Student: The target is small ribosomal subunit protein bS20 from Chlamydiia.

Target sequence: MATKKDGKKAKRPTADKRMIQNEKRRVQNKNFRSKVKTAIKAFDKAAKETNTESVQSTLSAAHALLDKAAKRGIFKLNKTRRTKSRLALRAAAIKA

Starting binder: DEDEEKEIKIKKLLIIVIIGIKVVKELAEKQGNERILELVKLLEEEVKDTISDDDKEDNIIFLKEAIEIIIDLIKILIKNQ

Backbone model:
Amino acid sequence: MATKKDGKKAKRPTADKRMIQNEKRRVQNKNFRSKVKTAIKAFDKAAKETNTESVQSTLSAAHALLDKAAKRGIFKLNKTRRTKSRLALRAAAIKA
Amino acid sequence: DEDEEKEIKIKKLLIIVIIGIKVVKELAEKQGNERILELVKLLEEEVKDTISDDDKEDNIIFLKEAIEIIIDLIKILIKNQ
Repeated sequence: MATKKDGKKAKRPTADKRMIQNEKRRVQNKNFRSKVKTAIKAFDKAAKETNTESVQSTLSAAHALLDKAAKRGIFKLNKTRRTKSRLALRAAAIKA
Repeated sequence: DEDEEKEIKIKKLLIIVIIGIKVVKELAEKQGNERILELVKLLEEEVKDTISDDDKEDNIIFLKEAIEIIIDLIKILIKNQ
């Protein structure tokens, strides 16, 4: 056996690799926040136009993104739950 | 001081919301409007959830939205008399 296992099995990322992973995570989180804002804006537009079909589709898209953002720790759980409830209430009021 | 003003505003808005919910329930029940009854029950649950939340500014925003929904529902119910 000519070589140590440790040289081929890096047990910790180098400082540069860790910095790259941190930056990738930061950009992904920014992208998720932007996707959530866009989905909520699409819902707001559908609600103002009273387009029931678009309201339901945009509601579902916003709910899915909010759940994913909360699961990733980007949004706090309580604010996520409240935002989803508010959107659902607005959608239900349009149907009434 | 600023928190005290928000607490007073929340209490005032909450009283209006509670009274509005009762009015909507009574009108919708007499008309047999099950859709509005279901909606107002969901609104009531969200109002209860908001009371337990310490984010006072967010509570004020929501309670104002709840009042707008209540007014719209009352208009529908009065129009259908």

All structures and binding changes here are computed predictions, unconfirmed by measurement.

Is Glu46Leu + Asp58Tyr a gain-of-affinity change for the binder?

Tutor: Yes, predicted affinity improves, and this candidate becomes the parent sequence. The starting binder has no reliable placement on the target. Now Leu46, in binder helix 2, rests against target Arg82, Ser85 and Arg86. Tyr58, in helix 3, lies against target Lys79 and Arg82 and hydrogen-bonds to Thr83 and the Lys79 backbone. Leucine plausibly suits the hydrocarbon stems of the arginines, but either substitution could be responsible.

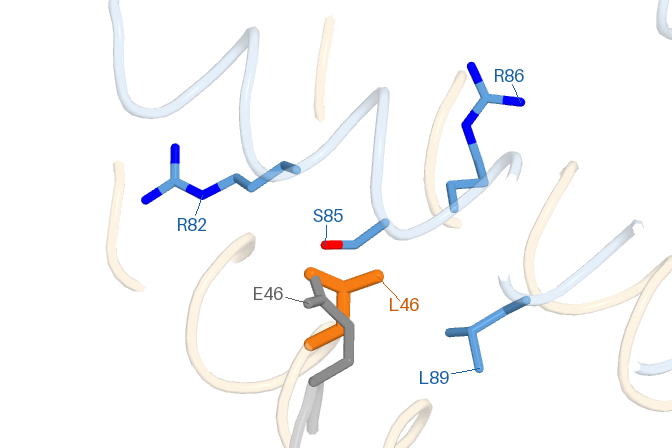
Glu46Leu is shown with the old side chain gray, the new one orange, and target Arg82, Ser85, Arg86 and Leu89 blue. Dashes in these pictures mark polar contacts in a single prediction; the text counts only contacts that most of the models share.

Student: Is Glu65Leu + Leu73Gln likely to harm binding?

Tutor: Yes, it is predicted to be very harmful, leaving no convincing complex. In the parent's helix 3, Glu65 forms a salt bridge with target Arg86, and Leu73 touches target Ala93. Removing the charge and making a nonpolar contact polar could both hurt.

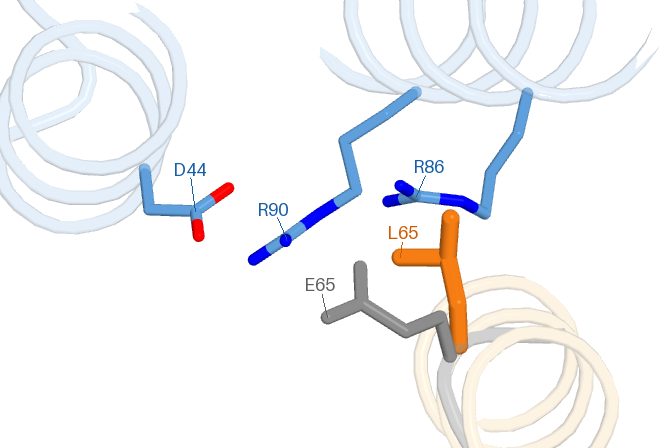
Glu65Leu is overlaid on the parent's pose beside target Asp44, Arg86 and Arg90.

Student: Is complex formation favoured or disfavoured by Leu42Trp + Phe62Gln + Leu73Met?

Tutor: Strongly disfavoured in the prediction, with no dependable binding mode. In the parent, these positions meet target Leu89, Arg86 and Ala93, respectively. Tryptophan may be too bulky, though the other two substitutions also alter nonpolar contacts.

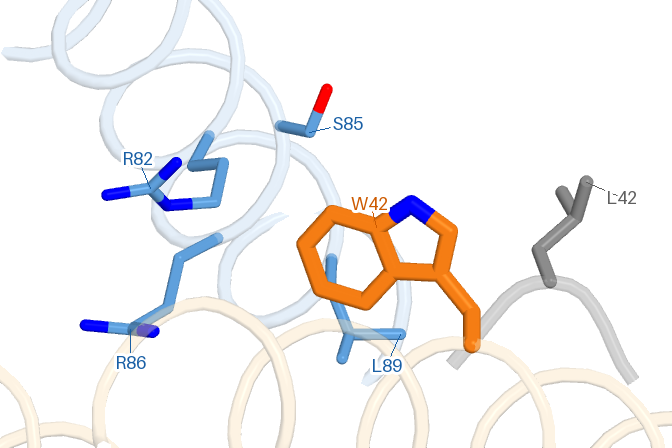
Leu42Trp is shown with target Arg82, Ser85, Arg86 and Leu89.

Student: Would Glu65Thr be a step backward?

Tutor: Yes, predicted binding worsens sharply, and the binder's placement becomes uncertain. Short, neutral threonine cannot replace the salt bridge to target Arg86. That pairing seems to outweigh any repulsion between binder Glu65 and nearby target Asp44.

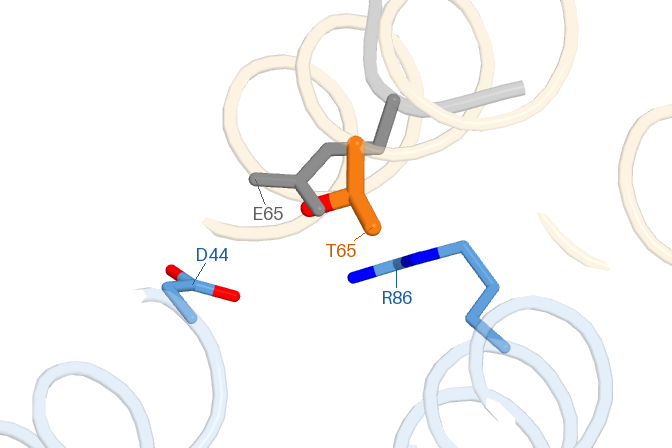
Glu65Thr is shown with target Asp44 and Arg86.

Student: Which way does affinity move with Tyr58Leu?

Tutor: Steeply downward, by prediction, with no settled pose. Leucine's side chain cannot make tyrosine's hydrogen bonds to target Lys79 and Thr83, suggesting that this position needs a polar group able to reach the target.

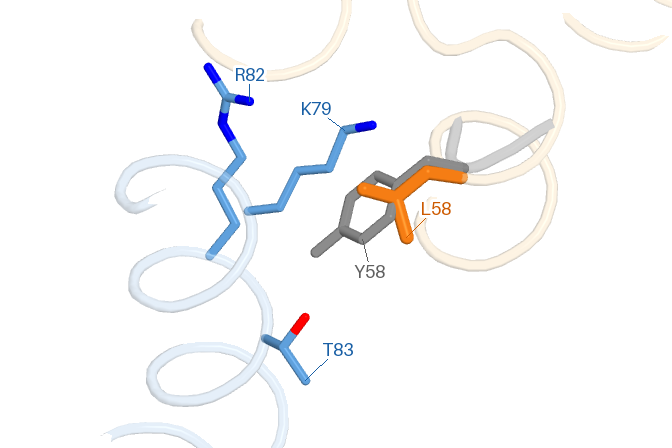
Tyr58Leu is overlaid on the parent's pose beside target Lys79, Arg82 and Thr83.

Student: Does Glu65Asp make the binder stick better?

Tutor: No, predicted binding stays roughly where it was, so the parent keeps Glu65. Aspartate preserves the salt bridge to target Arg86, adds one to Arg90 and is no longer close to target Asp44. Keeping the charge probably makes it tolerable, but the contacts do not explain the lack of gain.

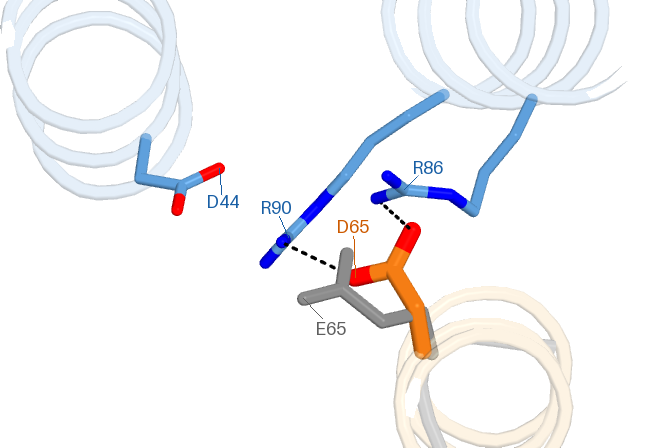
Glu65Asp is shown with target Asp44, Arg86 and Arg90.

Student: Is Tyr58Glu + Phe62Thr + Glu68Ile a gain-of-affinity combination?

Tutor: Yes, computed affinity improves, and all three helix 3 substitutions enter the parent sequence. Glu58 trades tyrosine's hydrogen bonds for a salt bridge to target Arg82. Thr62 only grazes target Arg86, where phenylalanine rested, while Ile68 lies against target Arg90, whereas Glu68 had no lasting contact. Among other adjustments, binder Leu46 reaches target Leu89 and binder Ile61 reaches Arg86, while binder Asp55 loses its bridge to Lys79. The new pairing and packing may outweigh the losses, but no single substitution can take the credit.

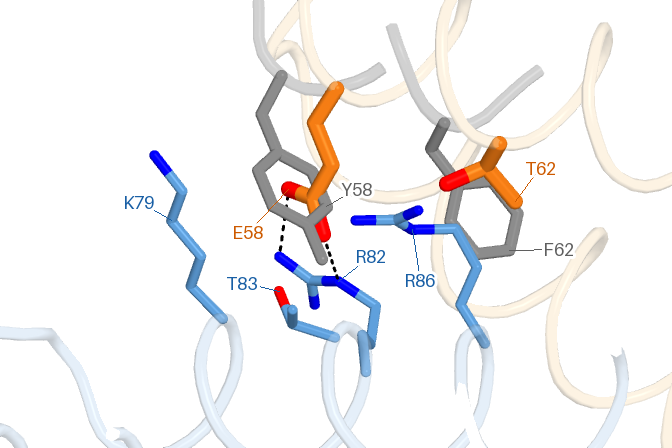
Tyr58Glu + Phe62Thr is shown with target Lys79, Arg82, Thr83 and Arg86.

Student: Is Asp3Tyr + Val17Ala + Ile76Ala likely to be harmful?

Tutor: Yes, the expected harm is large. Positions 3 and 17, in binder helix 1, have no persistent target contact before or after, and shortening residue 76 in helix 3 loosens its contact with target Ala96. Binder Leu46 loses target Ser85 and Leu89, and Glu58 loses its bridge, although binder Leu39 and Asn59 gain contacts. The damage may be indirect, perhaps through poorer packing within the binder.

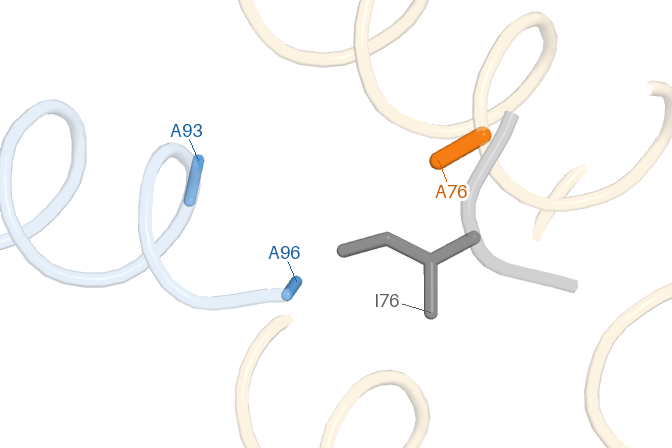
Ile76Ala is shown with target Ala93 and Ala96.

Student: Does Ile61Thr favour or disfavour the complex?

Tutor: It strongly disfavours the modelled complex, leaving no trustworthy arrangement. Ile61, in helix 3, lies against target Arg86. Smaller, more polar threonine probably covers that arginine's stem less well.

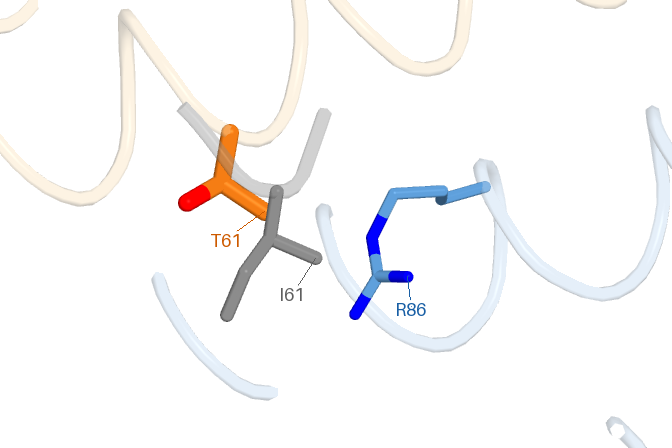
Ile61Thr is shown with target Arg86.

Student: Would Ile76Ala alone be a step backward?

Tutor: No, it is a predicted step forward and joins the parent sequence. Alanine still contacts target Ala96, while binder Ile36 now reaches that residue too and binder Asp72 meets target Ala93. A smaller side chain may let the helices settle closer. The earlier triple's loss therefore seems to involve its helix 1 substitutions.

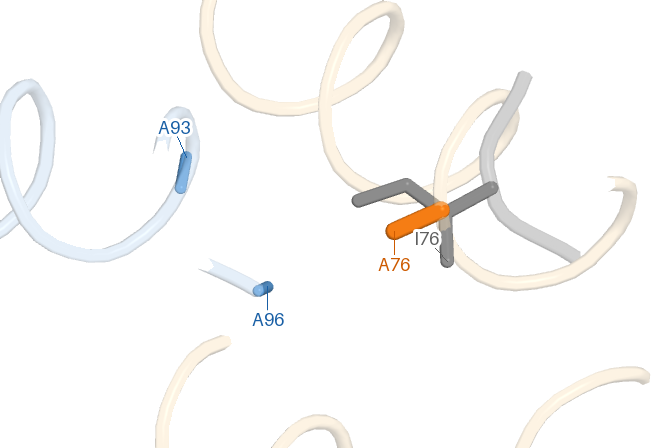
Ile76Ala is shown beside target Ala93 and Ala96.

Student: Where does affinity go with Asp72Gly?

Tutor: Downward, in the prediction. Asp72, in helix 3, pairs with target Arg90 and touches Ala93. Glycine loses the bridge and most of that contact, and binder Ile68 also leaves Arg90. Glycine's flexibility may weaken the helix as well.

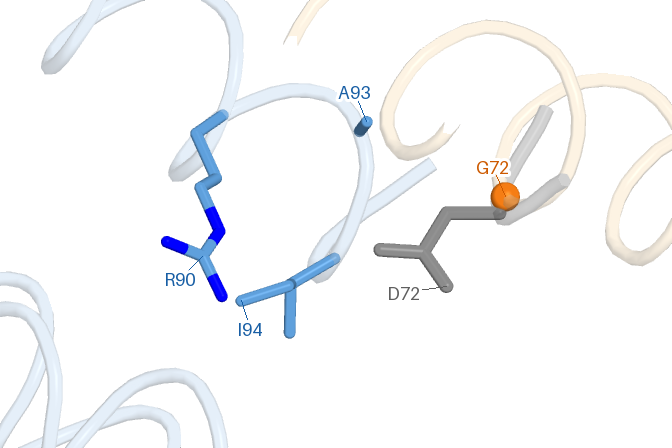
Asp72Gly is shown with target Arg90, Ala93 and Ile94.

Student: Does Leu43Val + Leu73Ile make the binder hold on better?

Tutor: No, predicted binding is much worse. Leu43 in helix 2 meets target Leu89, and Leu73 in helix 3 meets target Ala93, but their replacements hardly reach. Binder Leu46, Asp49 and Glu58 lose contacts too. Both replacements remain hydrophobic but branch nearer the backbone, so shape appears to matter.

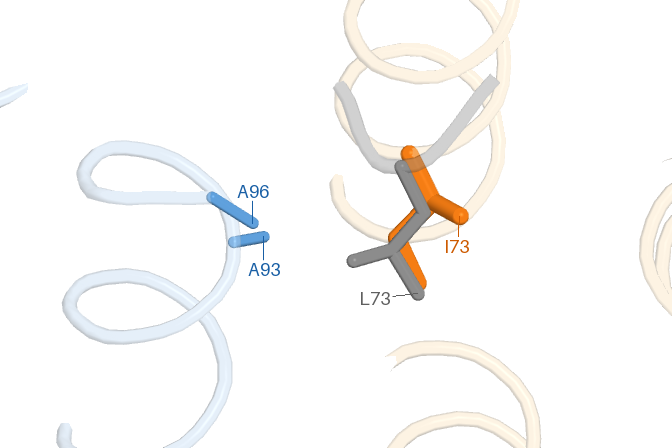
Leu73Ile is shown with target Ala93 and Ala96.

Student: Does Leu39Ile + Asp49Val + Ile69Val bring a gain in affinity?

Tutor: No, computed affinity falls greatly, and the binder shifts. In helix 2, residue 39 keeps target Ala92 but loses Leu89, and Val49 touches target Arg81 and Arg82 without aspartate's salt bridges. In helix 3, residue 69 loses target Arg90. New contacts, including a bridge from binder Glu58 to target Arg86, apparently cannot compensate, though the individual effects are unresolved.

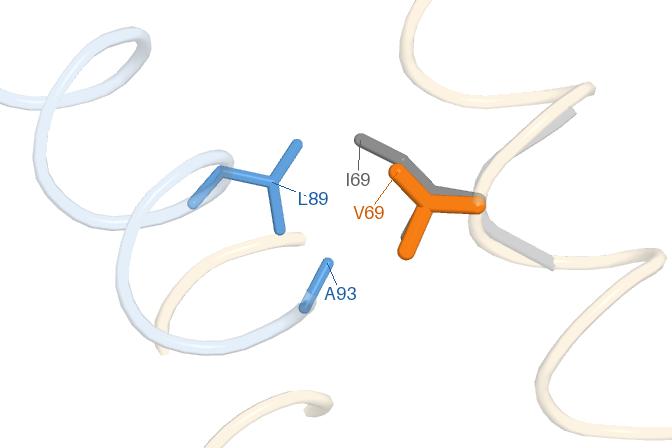
Ile69Val is shown with target Leu89 and Ala93, with the parent overlaid on the new pose.

Student: Is Glu65Asp likely to harm binding in the current parent?

Tutor: No, here it is predicted to be beneficial, and it is carried forward. Glu65 pairs only with target Arg86 and sits near target Asp44. Asp65 both rests against and forms salt bridges with Arg86 and Arg90, and binder Thr62 now settles against Arg86. This substitution was neutral earlier, so the intervening changes may have made a better setting for the shorter acid.

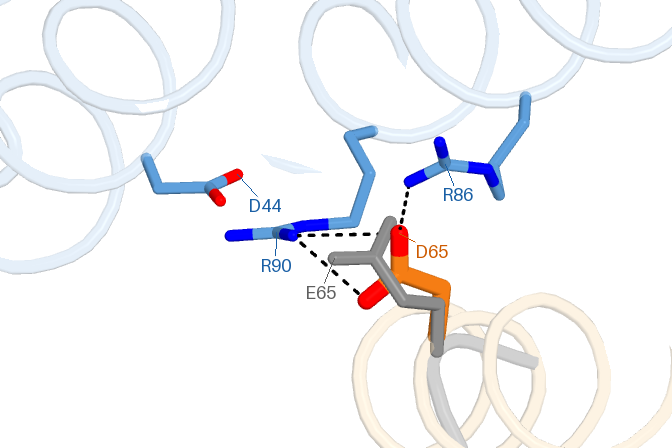
Glu65Asp is shown beside target Asp44, Arg86 and Arg90.

Student: Is complex formation favoured by Leu42Glu + Asp65Arg?

Tutor: It is heavily disfavoured, with no credible docking predicted. Glu42 puts a charge where leucine met nonpolar target Leu89, and Arg65 puts a positive charge where aspartate paired with target Arg86 and Arg90. Either mismatch might suffice.

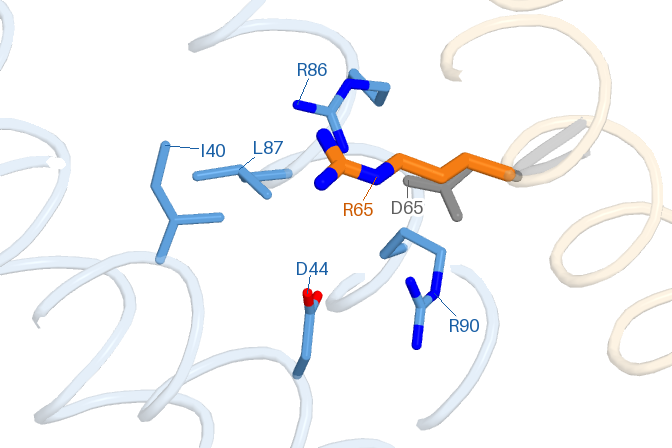
Asp65Arg is overlaid on the parent's pose beside target Ile40, Asp44, Arg86, Leu87 and Arg90.

Student: Would Ile36Leu + Thr50Gln set the binder back?

Tutor: No, the prediction is more like standing still, and the parent sequence stays. In helix 2, Leu36 loosens the contact with target Ala96, while Gln50 lies against target Arg82, which threonine only brushed. Binder Asp49 trades packing for a backbone hydrogen bond with Arg82, Glu58 loses its bridge, and Thr62 leaves target Arg86. Gains and losses may roughly cancel.

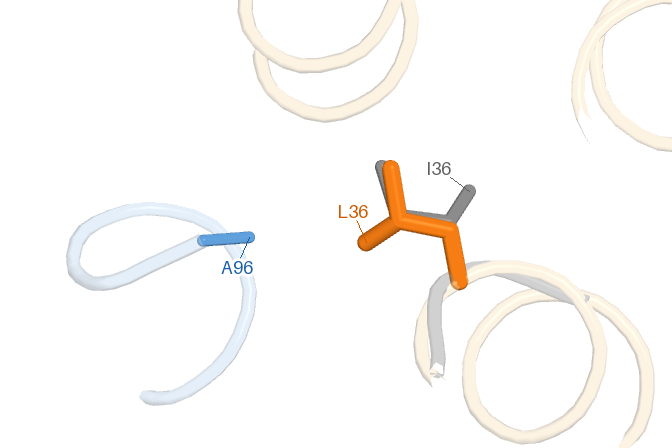
Ile36Leu is shown with target Ala96.

Student: Which direction does affinity take with Asp53Gln + Ile69Phe + Ala76Ile?

Tutor: Far downward, as modelled, with no well-defined complex. Gln53 removes a binder loop's salt bridge to target Arg82. Phenylalanine may crowd the space Ile69 fills against target Leu89, Arg90 and Ala93, and Ile76 restores bulk beside target Ala96. All three could contribute.

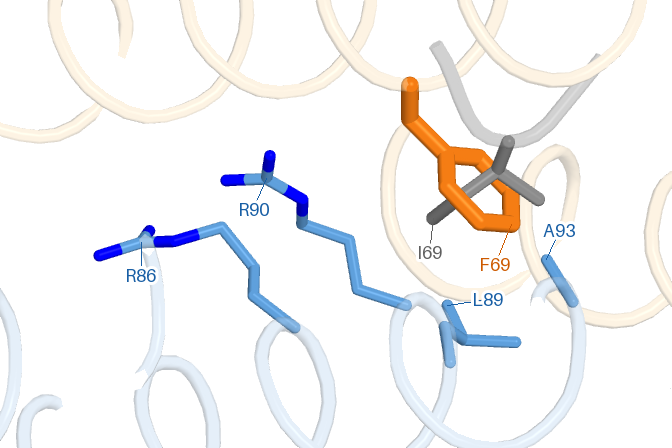
Ile69Phe is shown with target Arg86, Leu89, Arg90 and Ala93.

Student: Does Leu43Lys make the binder stick better?

Tutor: No, expected binding is much worse, and the binder finds no clear position. Leu43 sits against target Leu89, and burying lysine's charge in that nonpolar contact is probably costly.

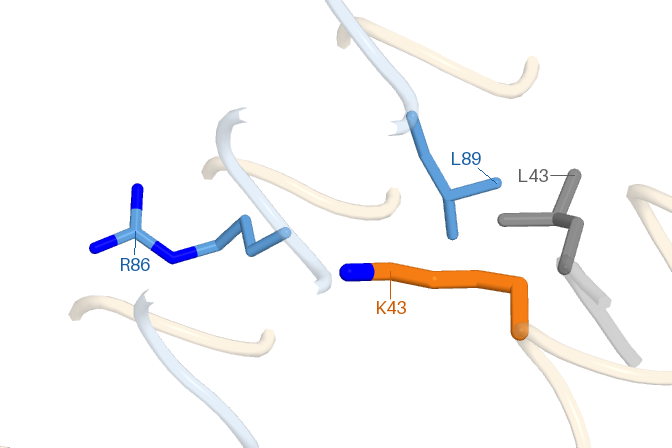
Leu43Lys is shown with target Arg86 and Leu89.

Student: Which candidate is best overall?

Tutor: The one carrying Glu46Leu + Asp58Glu + Phe62Thr + Glu65Asp + Glu68Ile + Ile76Ala relative to the start. Its predicted binding is far better, and its interface is modelled with confidence.

Its sequence: DEDEEKEIKIKKLLIIVIIGIKVVKELAEKQGNERILELVKLLEELVKDTISDDDKEENIITLKDAIIIIIDLIKALIKNQ

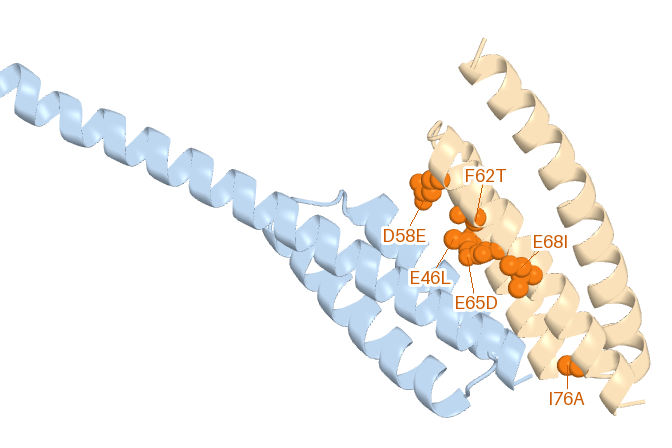
The whole complex is shown with the target pale blue, the binder pale orange and the side chains that differ from the start as orange spheres.

Student: What does this target want from a binder?

Tutor: The predictions favour a fitted nonpolar surface along the target helix, with acids for its basic residues. Binder Leu42, Leu43, Leu46 and Ile69 surround target Leu89, while binder Ile61 and Ile68 lie against target Arg86 and Arg90. Binder Ile36, Leu39, Leu73 and Ala76 cover the patch of target Ala92, Ala93 and Ala96, with alanine preferred over isoleucine at 76.

Among the acids, binder Asp49, Asp53 and Glu58 pair with target Arg82, and binder Asp55 with target Lys79. Position 65 favours a negative charge, in this setting aspartate bridging target Arg86 and Arg90, and position 72 favours aspartate over glycine.

The predictions argue against removing the charge at 65, putting leucine at 58, or placing polar or charged side chains at 43 and 61. Less directly, the combined substitutions caution against reshaping the residues around target Leu89 and Ala93, or assuming that binder helix 1 is free to change.